# Reading an antibody interface with RNA polymerase subunit Rpo11

The starting design is an antibody Fv that sits across several strands and a neighboring loop of its target, DNA-directed RNA polymerase subunit Rpo11 from Aciduliprofundum.

Target sequence: MKEMEFKVISKEKNEMVLEVINADRTLLIPLVEELNRDEMVEVATYHYDHPYLENPTLKIKVKSGKPQAAIKRAAKKLEKLFEELEKNFEKAIKSPK

Starting design: VH: EVQLQQSGPVLVKPGASVKISCKASGYNKNSGFLHWVRQSNGKSLEWIGRIHLQYAEPSYKHNFKDKASLTVDKSSSTAYMELHSLTSEDSAVYYCARGSPLYWGQGTTLTVSS VL: QAVVTQESALTTSPGETVTLTCRSSTGAVTTNNNANWVQEKPDHLFTGLIAGTSYRLPGVPARFSGSLIGDKAALTITGAQTEDEAIYFCALRYSVHVVFGGGTKLTVL

Folding the sequences together gives this model.
């Protein structure tokens, strides 16, 4: 399994665009959703310019702070969500009938 | 879907620099990556590098980092490759291409001769 | 530093099925290498055939197909025709870099 990688292709004060290498939509979609829930993020989107021919790009524009910090926060929130999912599933299996 | 038109053939002396152009037209002409590739006479294809047509960020094959400089003029949808310190070893047909690369321009013949 | 290796030449006959292969020096070729196939015909005419391992570009005859076979990328021509005589290049992506194979000269007799 090849890991998803990011290559910076544009970096401005409040905006960053990344090429997503070995993109996995099952991770990229939730990441973008968490980015858009962040109060410091103005907008986050991803684009497939050529769905079979080029890697997608991830664009993040922030209201304040740094785009790379917003990405790290979103990734951390996803980690917590999966941890909570594990806990909730364990509760369900262990509950008396 | 996209069409690529390259500048005409070039004959120069060793030590010169040249700038080859590649004009994109059609669908998605200002988006995605444009690649540069060369083919020496009787040789395989060599990937030189690529540039994003919207964001102008280049990436190069290691051995071309000092040989080539990639730029883009978004207003004219034209990409450029400047080749530096030319030697006879740089004589080749140079192509621009889109789509990883699958849609090719017609090629630009560069001849470096004393 | 990666080397992409193709057969230097293959000969087939009209109507036969022929498979061209594309090997990576770094290991098995996967979908992450985004294997592309291009055809070169006389006067430096380059035509893209296959993108992303198996996606046949619009206008490319259905006899051309791309796949992974074992550790290699493959271009299969099912029912070769005389006009398929050409040089075929594969290209593999390693992160953001592209490496071409040496090309396979296909002769159709």
């Amino acid at each position: 399994m090849k890991e998803m990688e990011f290559k910076v292709i544009s970096k401005e004060k409040n905006e960053m665009v990344l090429e997503v290498i070995n993109a996995d939509r099952t991770l990229l979609i939730p990441l973008v959703e968490e980015l858009n829930r962040d109060e410091m993020v103005e907008v986050a989107t991803y684009h497939y310019d050529h769905p079979y021919l080029e890697n997608p790009t991830l664009k993040i524009k922030v209201k304040s702070g740094k785009p790379q910090a917003a990405i790290k926060r979103a990734a951390k929130k996803l980690e917590k969500l999966f941890e909570e999912l594990e806990k909730n599933f364990e509760k369900a299996i262990k509950s008396p009938k | 879907e996209v069409q690529l038109q390259q500048s005409g053939p070039v004959l120069v002396k060793p030590g010169a620099s040249v700038k080859i152009s590649c004009k994109a037209s059609g669908y998605n002409k200002n988006s995605g990556f444009l690649h540069w590739v060369r083919q020496s006479n009787g040789k395989s294809l060599e990937w030189i590098g690529r540039i994003h047509l919207q964001y102008a960020e280049p990436s190069y094959k290691h051995n071309f980092k000092d040989k080539a400089s990639l730029t883009v003029d978004k207003s004219s949808s034209t990409a450029y490759m400047e080749l530096h310190s030319l030697t006879s070893e740089d004589s080749a047909v140079y192509y621009c291409a889109r789509g990883s690369p699958l849609y090719w321009g017609q090629g630009t013949t560069l001849t470096v001769s004393s | 530093q990666a080397v992409v290796t193709q057969e230097s030449a293959l000969t087939t006959s009209p109507g036969e099925t022929v498979t061209l292969t594309c090997r990576s020096s770094t290991g098995a070729v996967t979908t992450n290498n985004n294997a592309n196939w291009v055809q070169e015909k006389p006067d430096h005419l380059f035509t893209g055939l296959i993108a992303g391992t198996s996606y046949r570009l619009p206008g490319v005859p259905a006899r051309f197909s791309g796949s992974l076979i074992g550790d290699k990328a493959a271009l299969t021509i099912t029912g070769a025709q005389t006009e398929d005589e050409a040089i075929y290049f594969c290209a593999l992506r390693y992160s953001v870099h592209v490496v071409f194979g040496g090309g396979t000269k296909l002769t159709v007799l």

Binder residues are marked heavy or light, and numbering is sequential along each chain. On the strands, heavy Tyr55, His52 and Glu57 gather around target Ile9, while heavy Arg50 forms a salt bridge with target Glu19. At the loop, heavy Ser31 hydrogen-bonds to target Asp49, light Tyr55 meets target Tyr52, and heavy CDR3 reaches target Leu53.

However plausible they look, all structures and binding effects here are computed, not measured. Each candidate is built on the best design so far, called the parent sequence, and compared with it.

## The strand face and its surroundings

Heavy His52 rests against target Ile9, and heavy Tyr103 against target Leu53. What do heavy H52R and Y103H do?

Result: Predicted affinity falls, and the parent sequence stays. The candidate cannot be placed reliably, so its contacts are unknown. More polar side chains may be poorer partners for these hydrophobic residues.

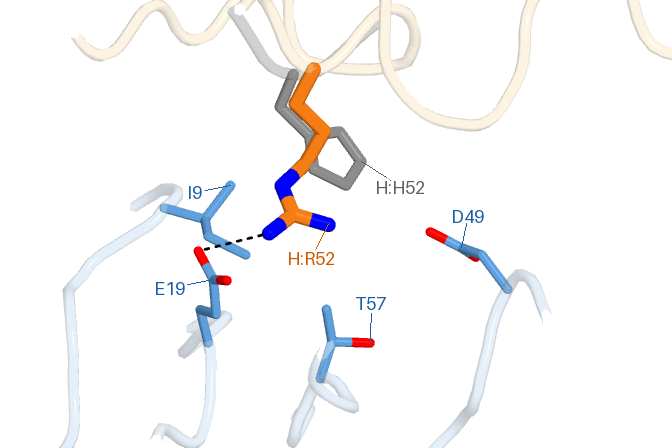
Heavy H52R is shown with the old side chain in gray, the new one in orange, and target Ile9, Glu19, Asp49 and Thr57 in blue. In every panel, a dashed line is a polar contact in that particular model; some don't hold up in repeat predictions, and the text doesn't count them.

Heavy Arg50 pairs with target Glu19, and heavy Tyr55 covers target Ile9, Ser10 and Val17. Heavy Ser59 grazes target Lys7, while heavy Ser100 bonds to the target Leu53 backbone. How do heavy R50Y, Y55D, S59A and S100T fare?

Result: They are computed to be strongly unfavorable, with no dependable binding arrangement. Removing both a charge pair and an aromatic cover is a likely cause.

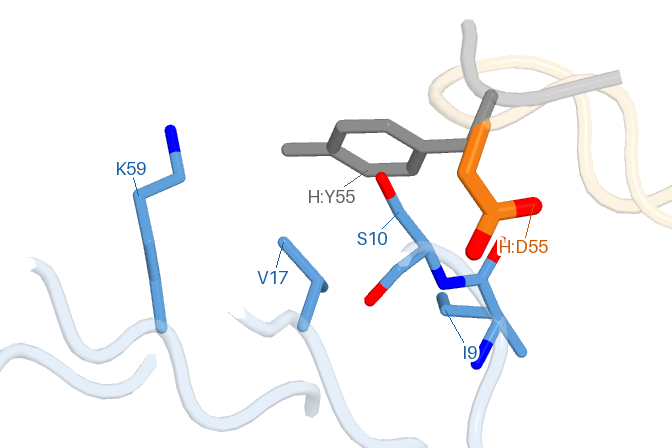
Heavy Y55D, laid onto the parent's pose, appears with target Ile9, Ser10 and Val17.

Heavy Y55G removes that same ring. Alongside it, light N34I, R93N and V96A replace residues that respectively brush target Tyr52, hydrogen-bond to target Asn55 and lean on target Ile21. What follows?

Result: Predicted affinity falls sharply, and the pose is uncertain. Glycine has no side chain to cover the strands, though the light edits may also contribute.

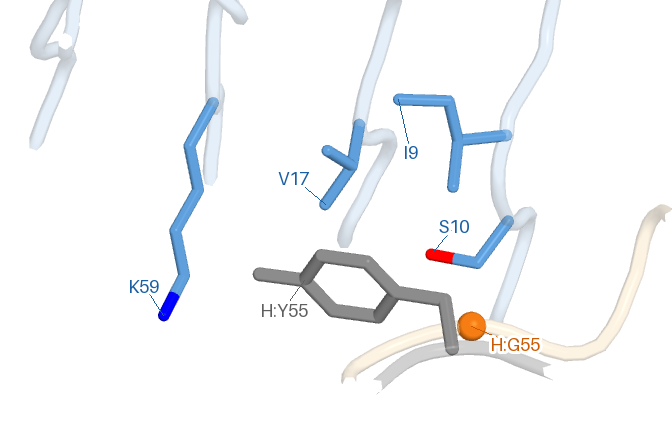
Heavy Y55G is drawn beside target Ile9, Ser10 and Val17.

What if heavy Y55H puts a different ring over target Ile9, while light Y55D replaces the ring against target Tyr52?

Result: There is a large drop in predicted affinity, with no trustworthy pose. Histidine may be too small and polar for the patch, or aspartate may be a poor neighbor for an aromatic ring.

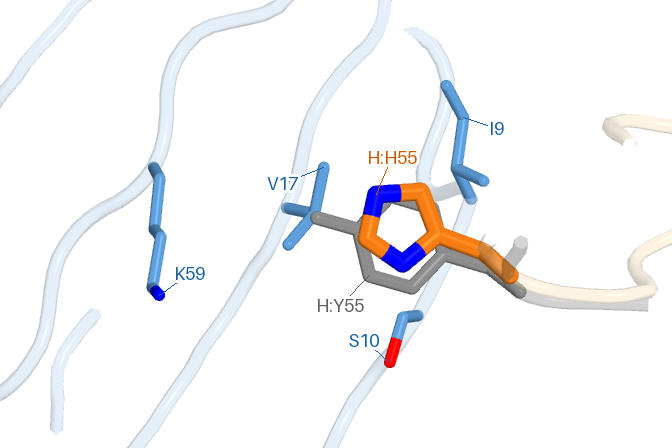
Target Ile9, Ser10 and Val17 are shown around heavy Y55H.

## Along the target loop and the rim

Heavy Gly99 lightly touches target Leu53 and Glu54, heavy Leu102 grazes target Leu53, and light Val98 has no lasting target contact. Do heavy G99S and L102Q with light V98Q matter?

Result: Predicted affinity is about unchanged, and the edits are not kept. Heavy Ser99 and Ser100 now lie against target Leu53, but this added contact brings no clear net benefit.

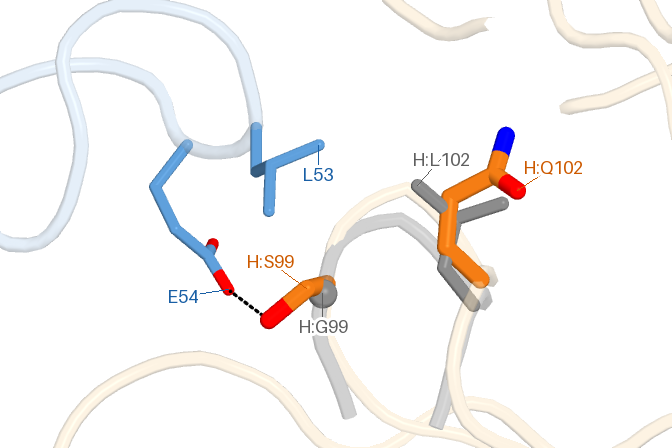
Heavy G99S and L102Q appear with target Leu53 and Glu54.

Heavy S31V and R50L replace the polar partners of target Asp49 and Glu19. Light Y55N changes the neighbor of target Tyr52, and light S95L enlarges a serine just reaching target Glu5 and Ile21. How does this combination do?

Result: It is computed to be highly unfavorable and yields no reliable pose. Hydrocarbon side chains cannot hydrogen-bond to the two carboxylates, which may account for part of the loss.

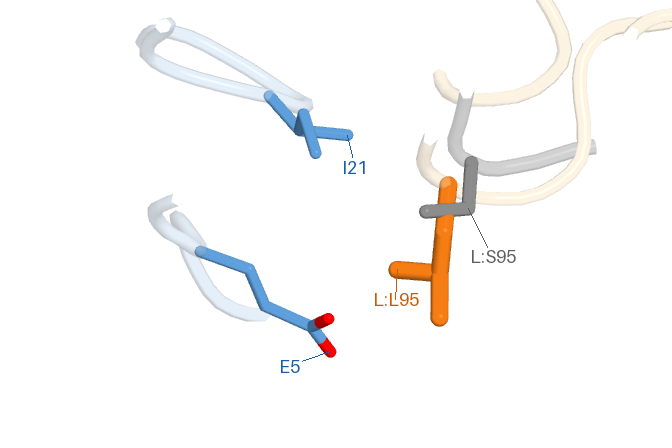
Light S95L is shown near target Glu5 and Ile21.

Heavy Ser31 bonds to target Asp49, heavy Gly32 skims target Asp49 and Glu54, and heavy Tyr55 lies across the strands. What comes of heavy S31H, G32N and Y55Q?

Result: Predicted affinity falls steeply, leaving the placement unresolved. Several very unfavorable candidates now share the loss of heavy Tyr55, which suggests that its broad ring matters, although none changes it alone.

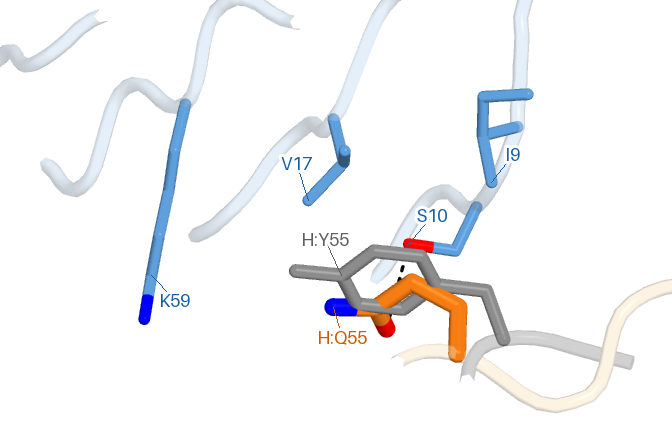
Heavy Y55Q is pictured with target Ile9, Ser10 and Val17.

What happens when heavy S31A removes the hydroxyl bonded to target Asp49, and heavy S59N alters a marginal contact with target Lys7?

Result: The pair is computed to be roughly neutral, so the parent sequence stands. Heavy Ala31 still touches target Asp49, heavy Asn59 has no steady partner, and light Val96 leaves target Ile21. The serine's hydrogen bond appears dispensable when a small residue takes its place.

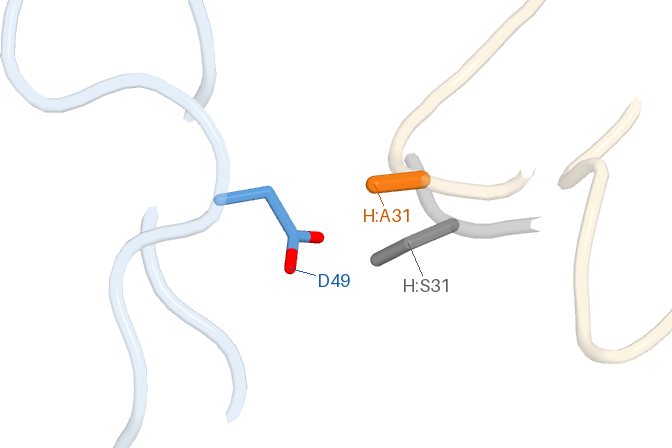
Heavy S31A is drawn next to target Asp49.

## Around target Tyr52, Leu53 and Ile9

Heavy Ser100 bonds to the target Leu53 backbone, light Asn34 brushes target Tyr52, and light Val96 rests on target Ile21. What is the effect of heavy S100N with light N34R and V96I?

Result: Predicted affinity rises, and this candidate becomes the parent sequence. Light Arg34 bonds to the target Tyr52 backbone, light Ile96 meets target Lys7, and light Arg93 gains a salt bridge with target Glu19. Heavy Asn100 only grazes target Leu53, and heavy Phe33 loses its backbone bond to target Glu54. The light chain's gains plausibly outweigh these losses.

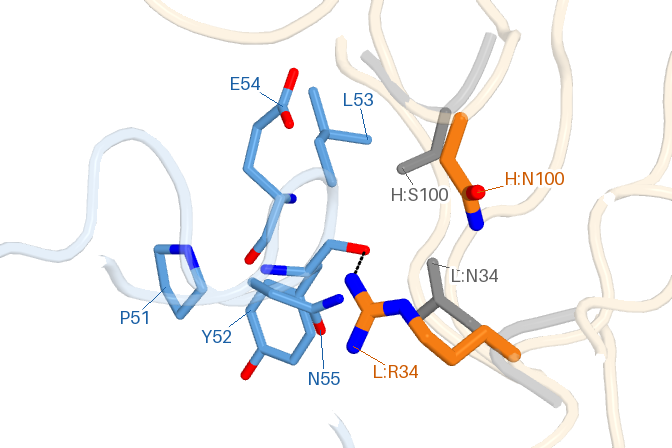
Light N34R and heavy S100N appear with the target loop from Pro51 to Asn55.

Heavy Glu57 lies against target Ile9, while heavy Leu102 scarcely reaches target Leu53. How do heavy E57N and L102M change things?

Result: The pair is computed to be favorable, and both edits are carried forward. Each position keeps its contact, and heavy Asn100 now settles against target Leu53. A neutral amide may cost less than a carboxylate to bury beside isoleucine, though methionine could also help by adjusting heavy CDR3.

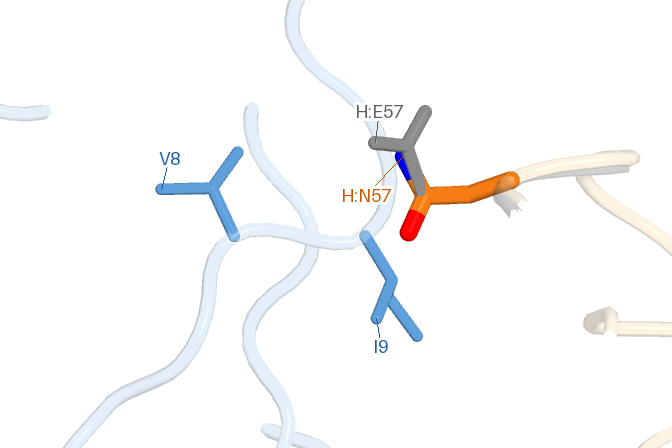
Heavy E57N is shown beside target Val8 and Ile9.

Heavy G99L adds bulk where glycine skims target Leu53 and Glu54. Light R34N replaces the arginine bonded to the target Tyr52 backbone. Which way does this pair go?

Result: Predicted affinity falls, and neither edit is kept. Heavy Leu99 contacts target Leu53, and light Asn34 bonds to the backbone of target Tyr52 and Leu53. Elsewhere, contacts with target Asn55 and Ile21 return, while heavy Phe33 leaves target Ile9 and light Ser95 loses a bond to target Glu5. These mixed changes do not clearly explain the outcome.

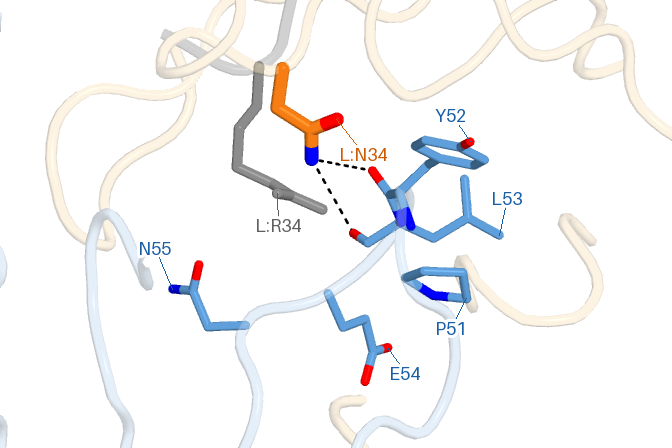
Light R34N is drawn with target Tyr52, Leu53 and Glu54.

Suppose heavy G99L, beside target Leu53, comes instead with heavy P101L, light Y55Q and light H97Y. Light Tyr55 currently touches target His50 and Tyr52, whereas heavy Pro101 and light His97 make no steady target contact. What happens?

Result: Predicted affinity rises, and all four edits enter the parent sequence. Heavy Leu99 lies against target His50 and Leu53. Heavy Tyr27 and Asn28 gain bonds to the target Asp49 backbone, with the tyrosine also meeting target His50. Light Gln55 stays against target Tyr52, although light Arg34 loses its bond there.

A fuller grip on the loop may explain the gain. Heavy Leu101 and light Tyr97 still lack steady target contacts but could act indirectly. Since heavy G99L also appears in the preceding candidate, its value seems to depend on the accompanying edits.

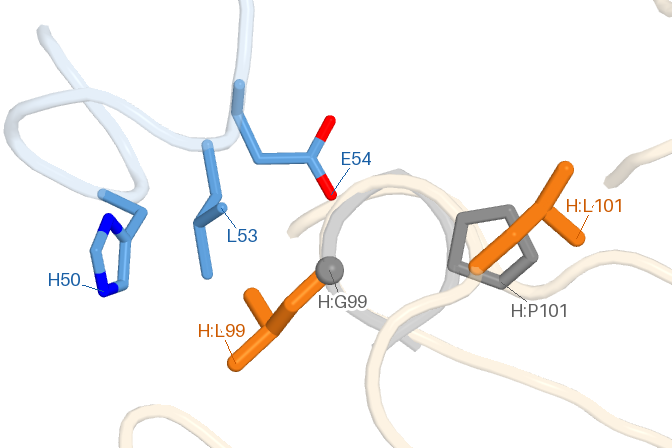
Heavy G99L and P101L are pictured with target His50, Leu53 and Glu54.

## Target His50 and the acidic side chains

Heavy Tyr27 engages target Asp49 and His50, heavy Leu99 meets target His50 and Leu53, and heavy Tyr103 now just brushes target Leu53. Light Ser95 bonds to target Glu5. What about heavy Y27L, L99I and Y103R with light S95D?

Result: The set is computed to be strongly unfavorable. The pose shifts, heavy Leu27 and Arg103 have no lasting target contact, and heavy Asn28 and His52 lose bonds to target Asp49. Heavy Ile99 keeps its packing, light Asp95 forms a salt bridge with target Lys7, and new hydrogen bonds appear. These apparently cannot offset the loosened hold around target Asp49.

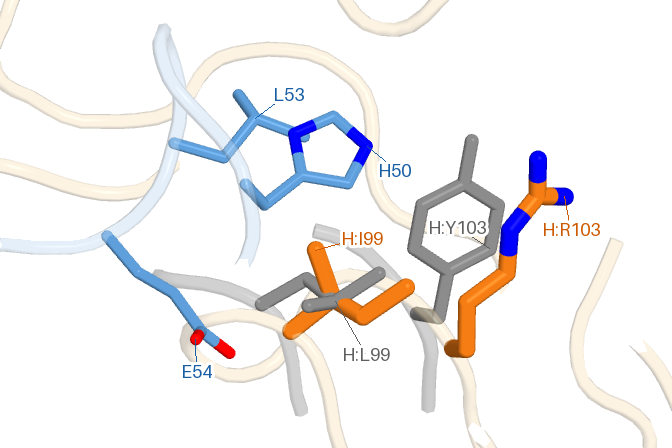
Heavy L99I and Y103R appear with target His50, Leu53 and Glu54.

Heavy Phe33 touches target Ile9 and Glu19, heavy Arg50 pairs with that glutamate, heavy Tyr55 covers the strands, and light Ser95 bonds to target Glu5. How do heavy F33Y, R50Y and Y55R fare with light S95F?

Result: Predicted affinity falls a long way, and no convincing pose emerges. Exchanging the places of arginine and tyrosine probably mismatches both sites, moving positive charge from an acid to a hydrophobic patch.

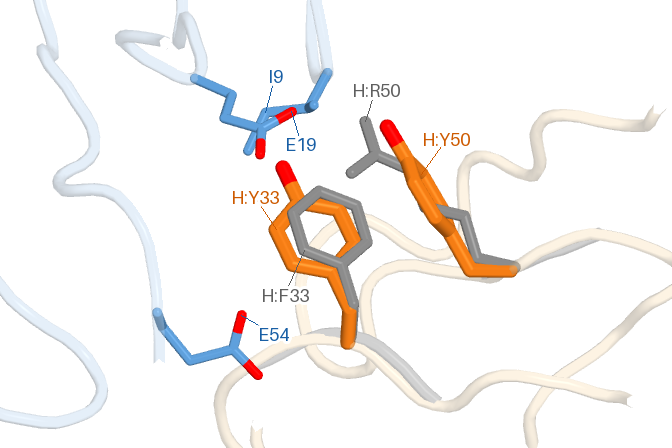
Heavy F33Y and R50Y, laid onto the parent's pose, are shown with target Ile9, Glu19 and Glu54.

What if heavy R50Y replaces the salt-bridge partner of target Glu19, joined only by heavy N100Y at a position resting on target Leu53?

Result: This candidate is computed to be unfavorable. Heavy Tyr50 touches and hydrogen-bonds to target Glu19, while heavy Tyr100 hardly reaches target Leu53. Heavy Phe33 trades target Ile9 for Glu54. A neutral hydrogen bond may be an incomplete substitute for the charge pair, though either edit could be responsible.

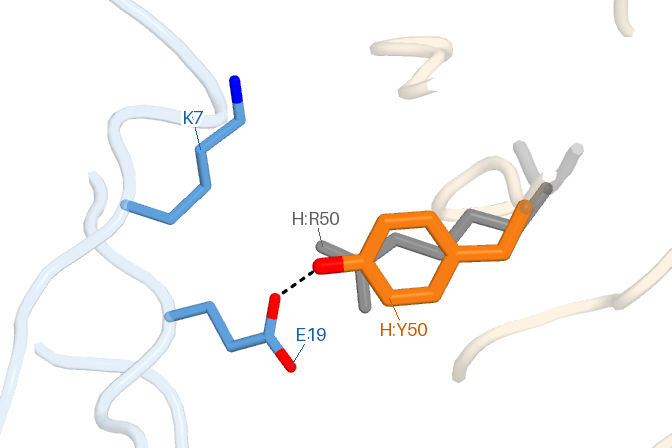
Heavy R50Y is drawn near target Lys7 and Glu19.

Heavy Asn28 and Ser31 both bond to target Asp49, heavy Asn57 touches target Ile9, and light Gln55 meets target Tyr52. What do heavy N28Y, S31N and N57I with light Q55Y bring?

Result: Predicted affinity falls. Every edited position keeps its partner, but heavy Tyr27 loses target Asp49 and His50, and heavy His52 loses its bond to target Asp49. Larger side chains in heavy CDR1 may displace their neighbors.

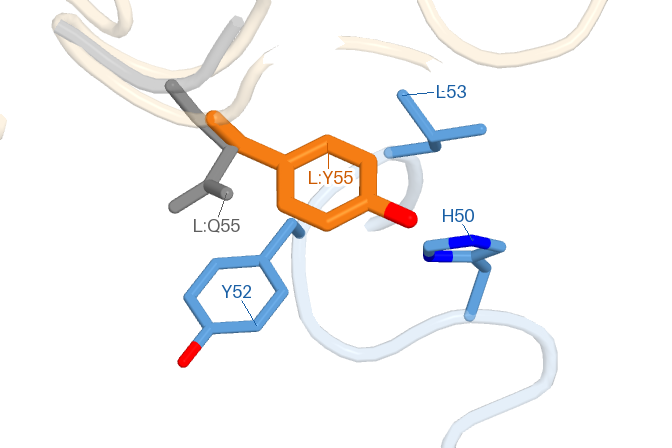
Light Q55Y is shown with target His50, Tyr52 and Leu53.

Heavy Ser31 hydrogen-bonds to target Asp49, and light Arg56 makes glancing contact with target Tyr52. What follows from heavy S31D and light R56F?

Result: The pair is computed to be unfavorable, and the parent sequence stays. Heavy Asp31 puts a negative charge close to target Asp49, heavy Tyr27 and Asn28 lose their hold on the loop, and light Phe56 finds no steady partner. Repulsion is a likely cause, despite new contacts with target Leu53 and Glu54.

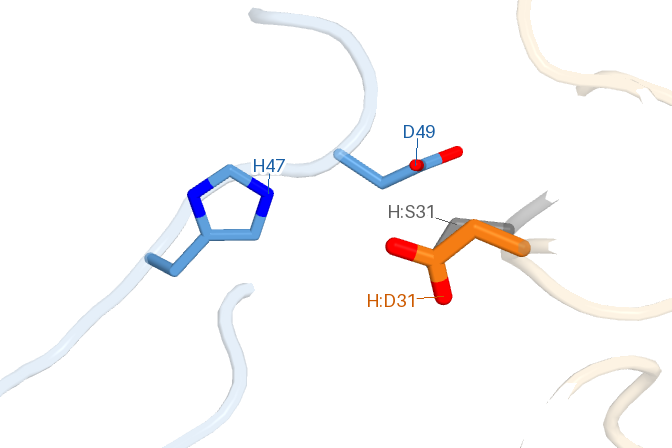
Heavy S31D appears beside target His47 and Asp49.

## The whole interface

The best design carries heavy E57N, G99L, S100N, P101L and L102M, plus light N34R, Y55Q, V96I and H97Y. Its predicted binding is far better than that of the starting design, and its interface is modelled with moderate confidence.

Final design: VH: EVQLQQSGPVLVKPGASVKISCKASGYNKNSGFLHWVRQSNGKSLEWIGRIHLQYANPSYKHNFKDKASLTVDKSSSTAYMELHSLTSEDSAVYYCARLNLMYWGQGTTLTVSS VL: QAVVTQESALTTSPGETVTLTCRSSTGAVTTNNRANWVQEKPDHLFTGLIAGTSQRLPGVPARFSGSLIGDKAALTITGAQTEDEAIYFCALRYSIYVVFGGGTKLTVL

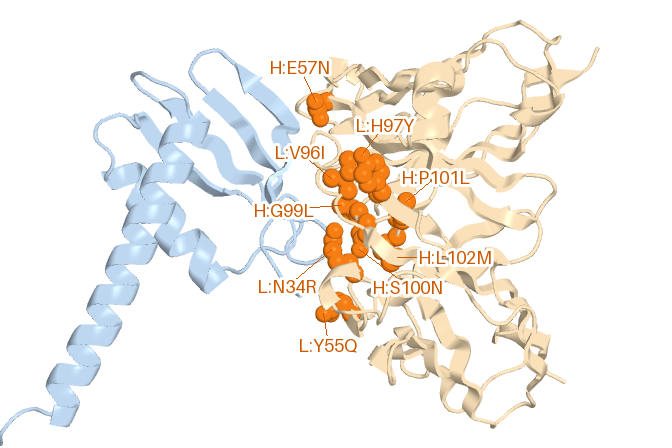
The whole complex shows the target in pale blue and the binder in pale orange, with side chains that differ from the start as orange spheres.

Because every candidate combines edits, the preferences at single positions are inferences. On the strands, the predictions favor a broad aromatic side chain, heavy Tyr55, over target Ile9, Ser10 and Val17, supported by heavy Phe33, His52 and a neutral Asn57. They also favor a positive partner, heavy Arg50, for target Glu19. At the rim, light Ser95 offers a hydroxyl to target Glu5, and light Ile96 lies along target Lys7.

At the loop, they favor a small uncharged residue at heavy position 31, with heavy Tyr27, Asn28 and His52 supplying hydrogen bonds to target Asp49. Hydrophobic heavy Leu99 covers target His50 and Leu53, with heavy Asn100 alongside. Light Arg34 bonds to the target Leu53 backbone, and glutamine at light position 55 suffices against target Tyr52.

The predictions argue against replacing heavy Tyr55 or Arg50, placing negative charge or extra bulk beside target Asp49, and gaining contacts elsewhere at the cost of heavy CDR1's hold on the loop.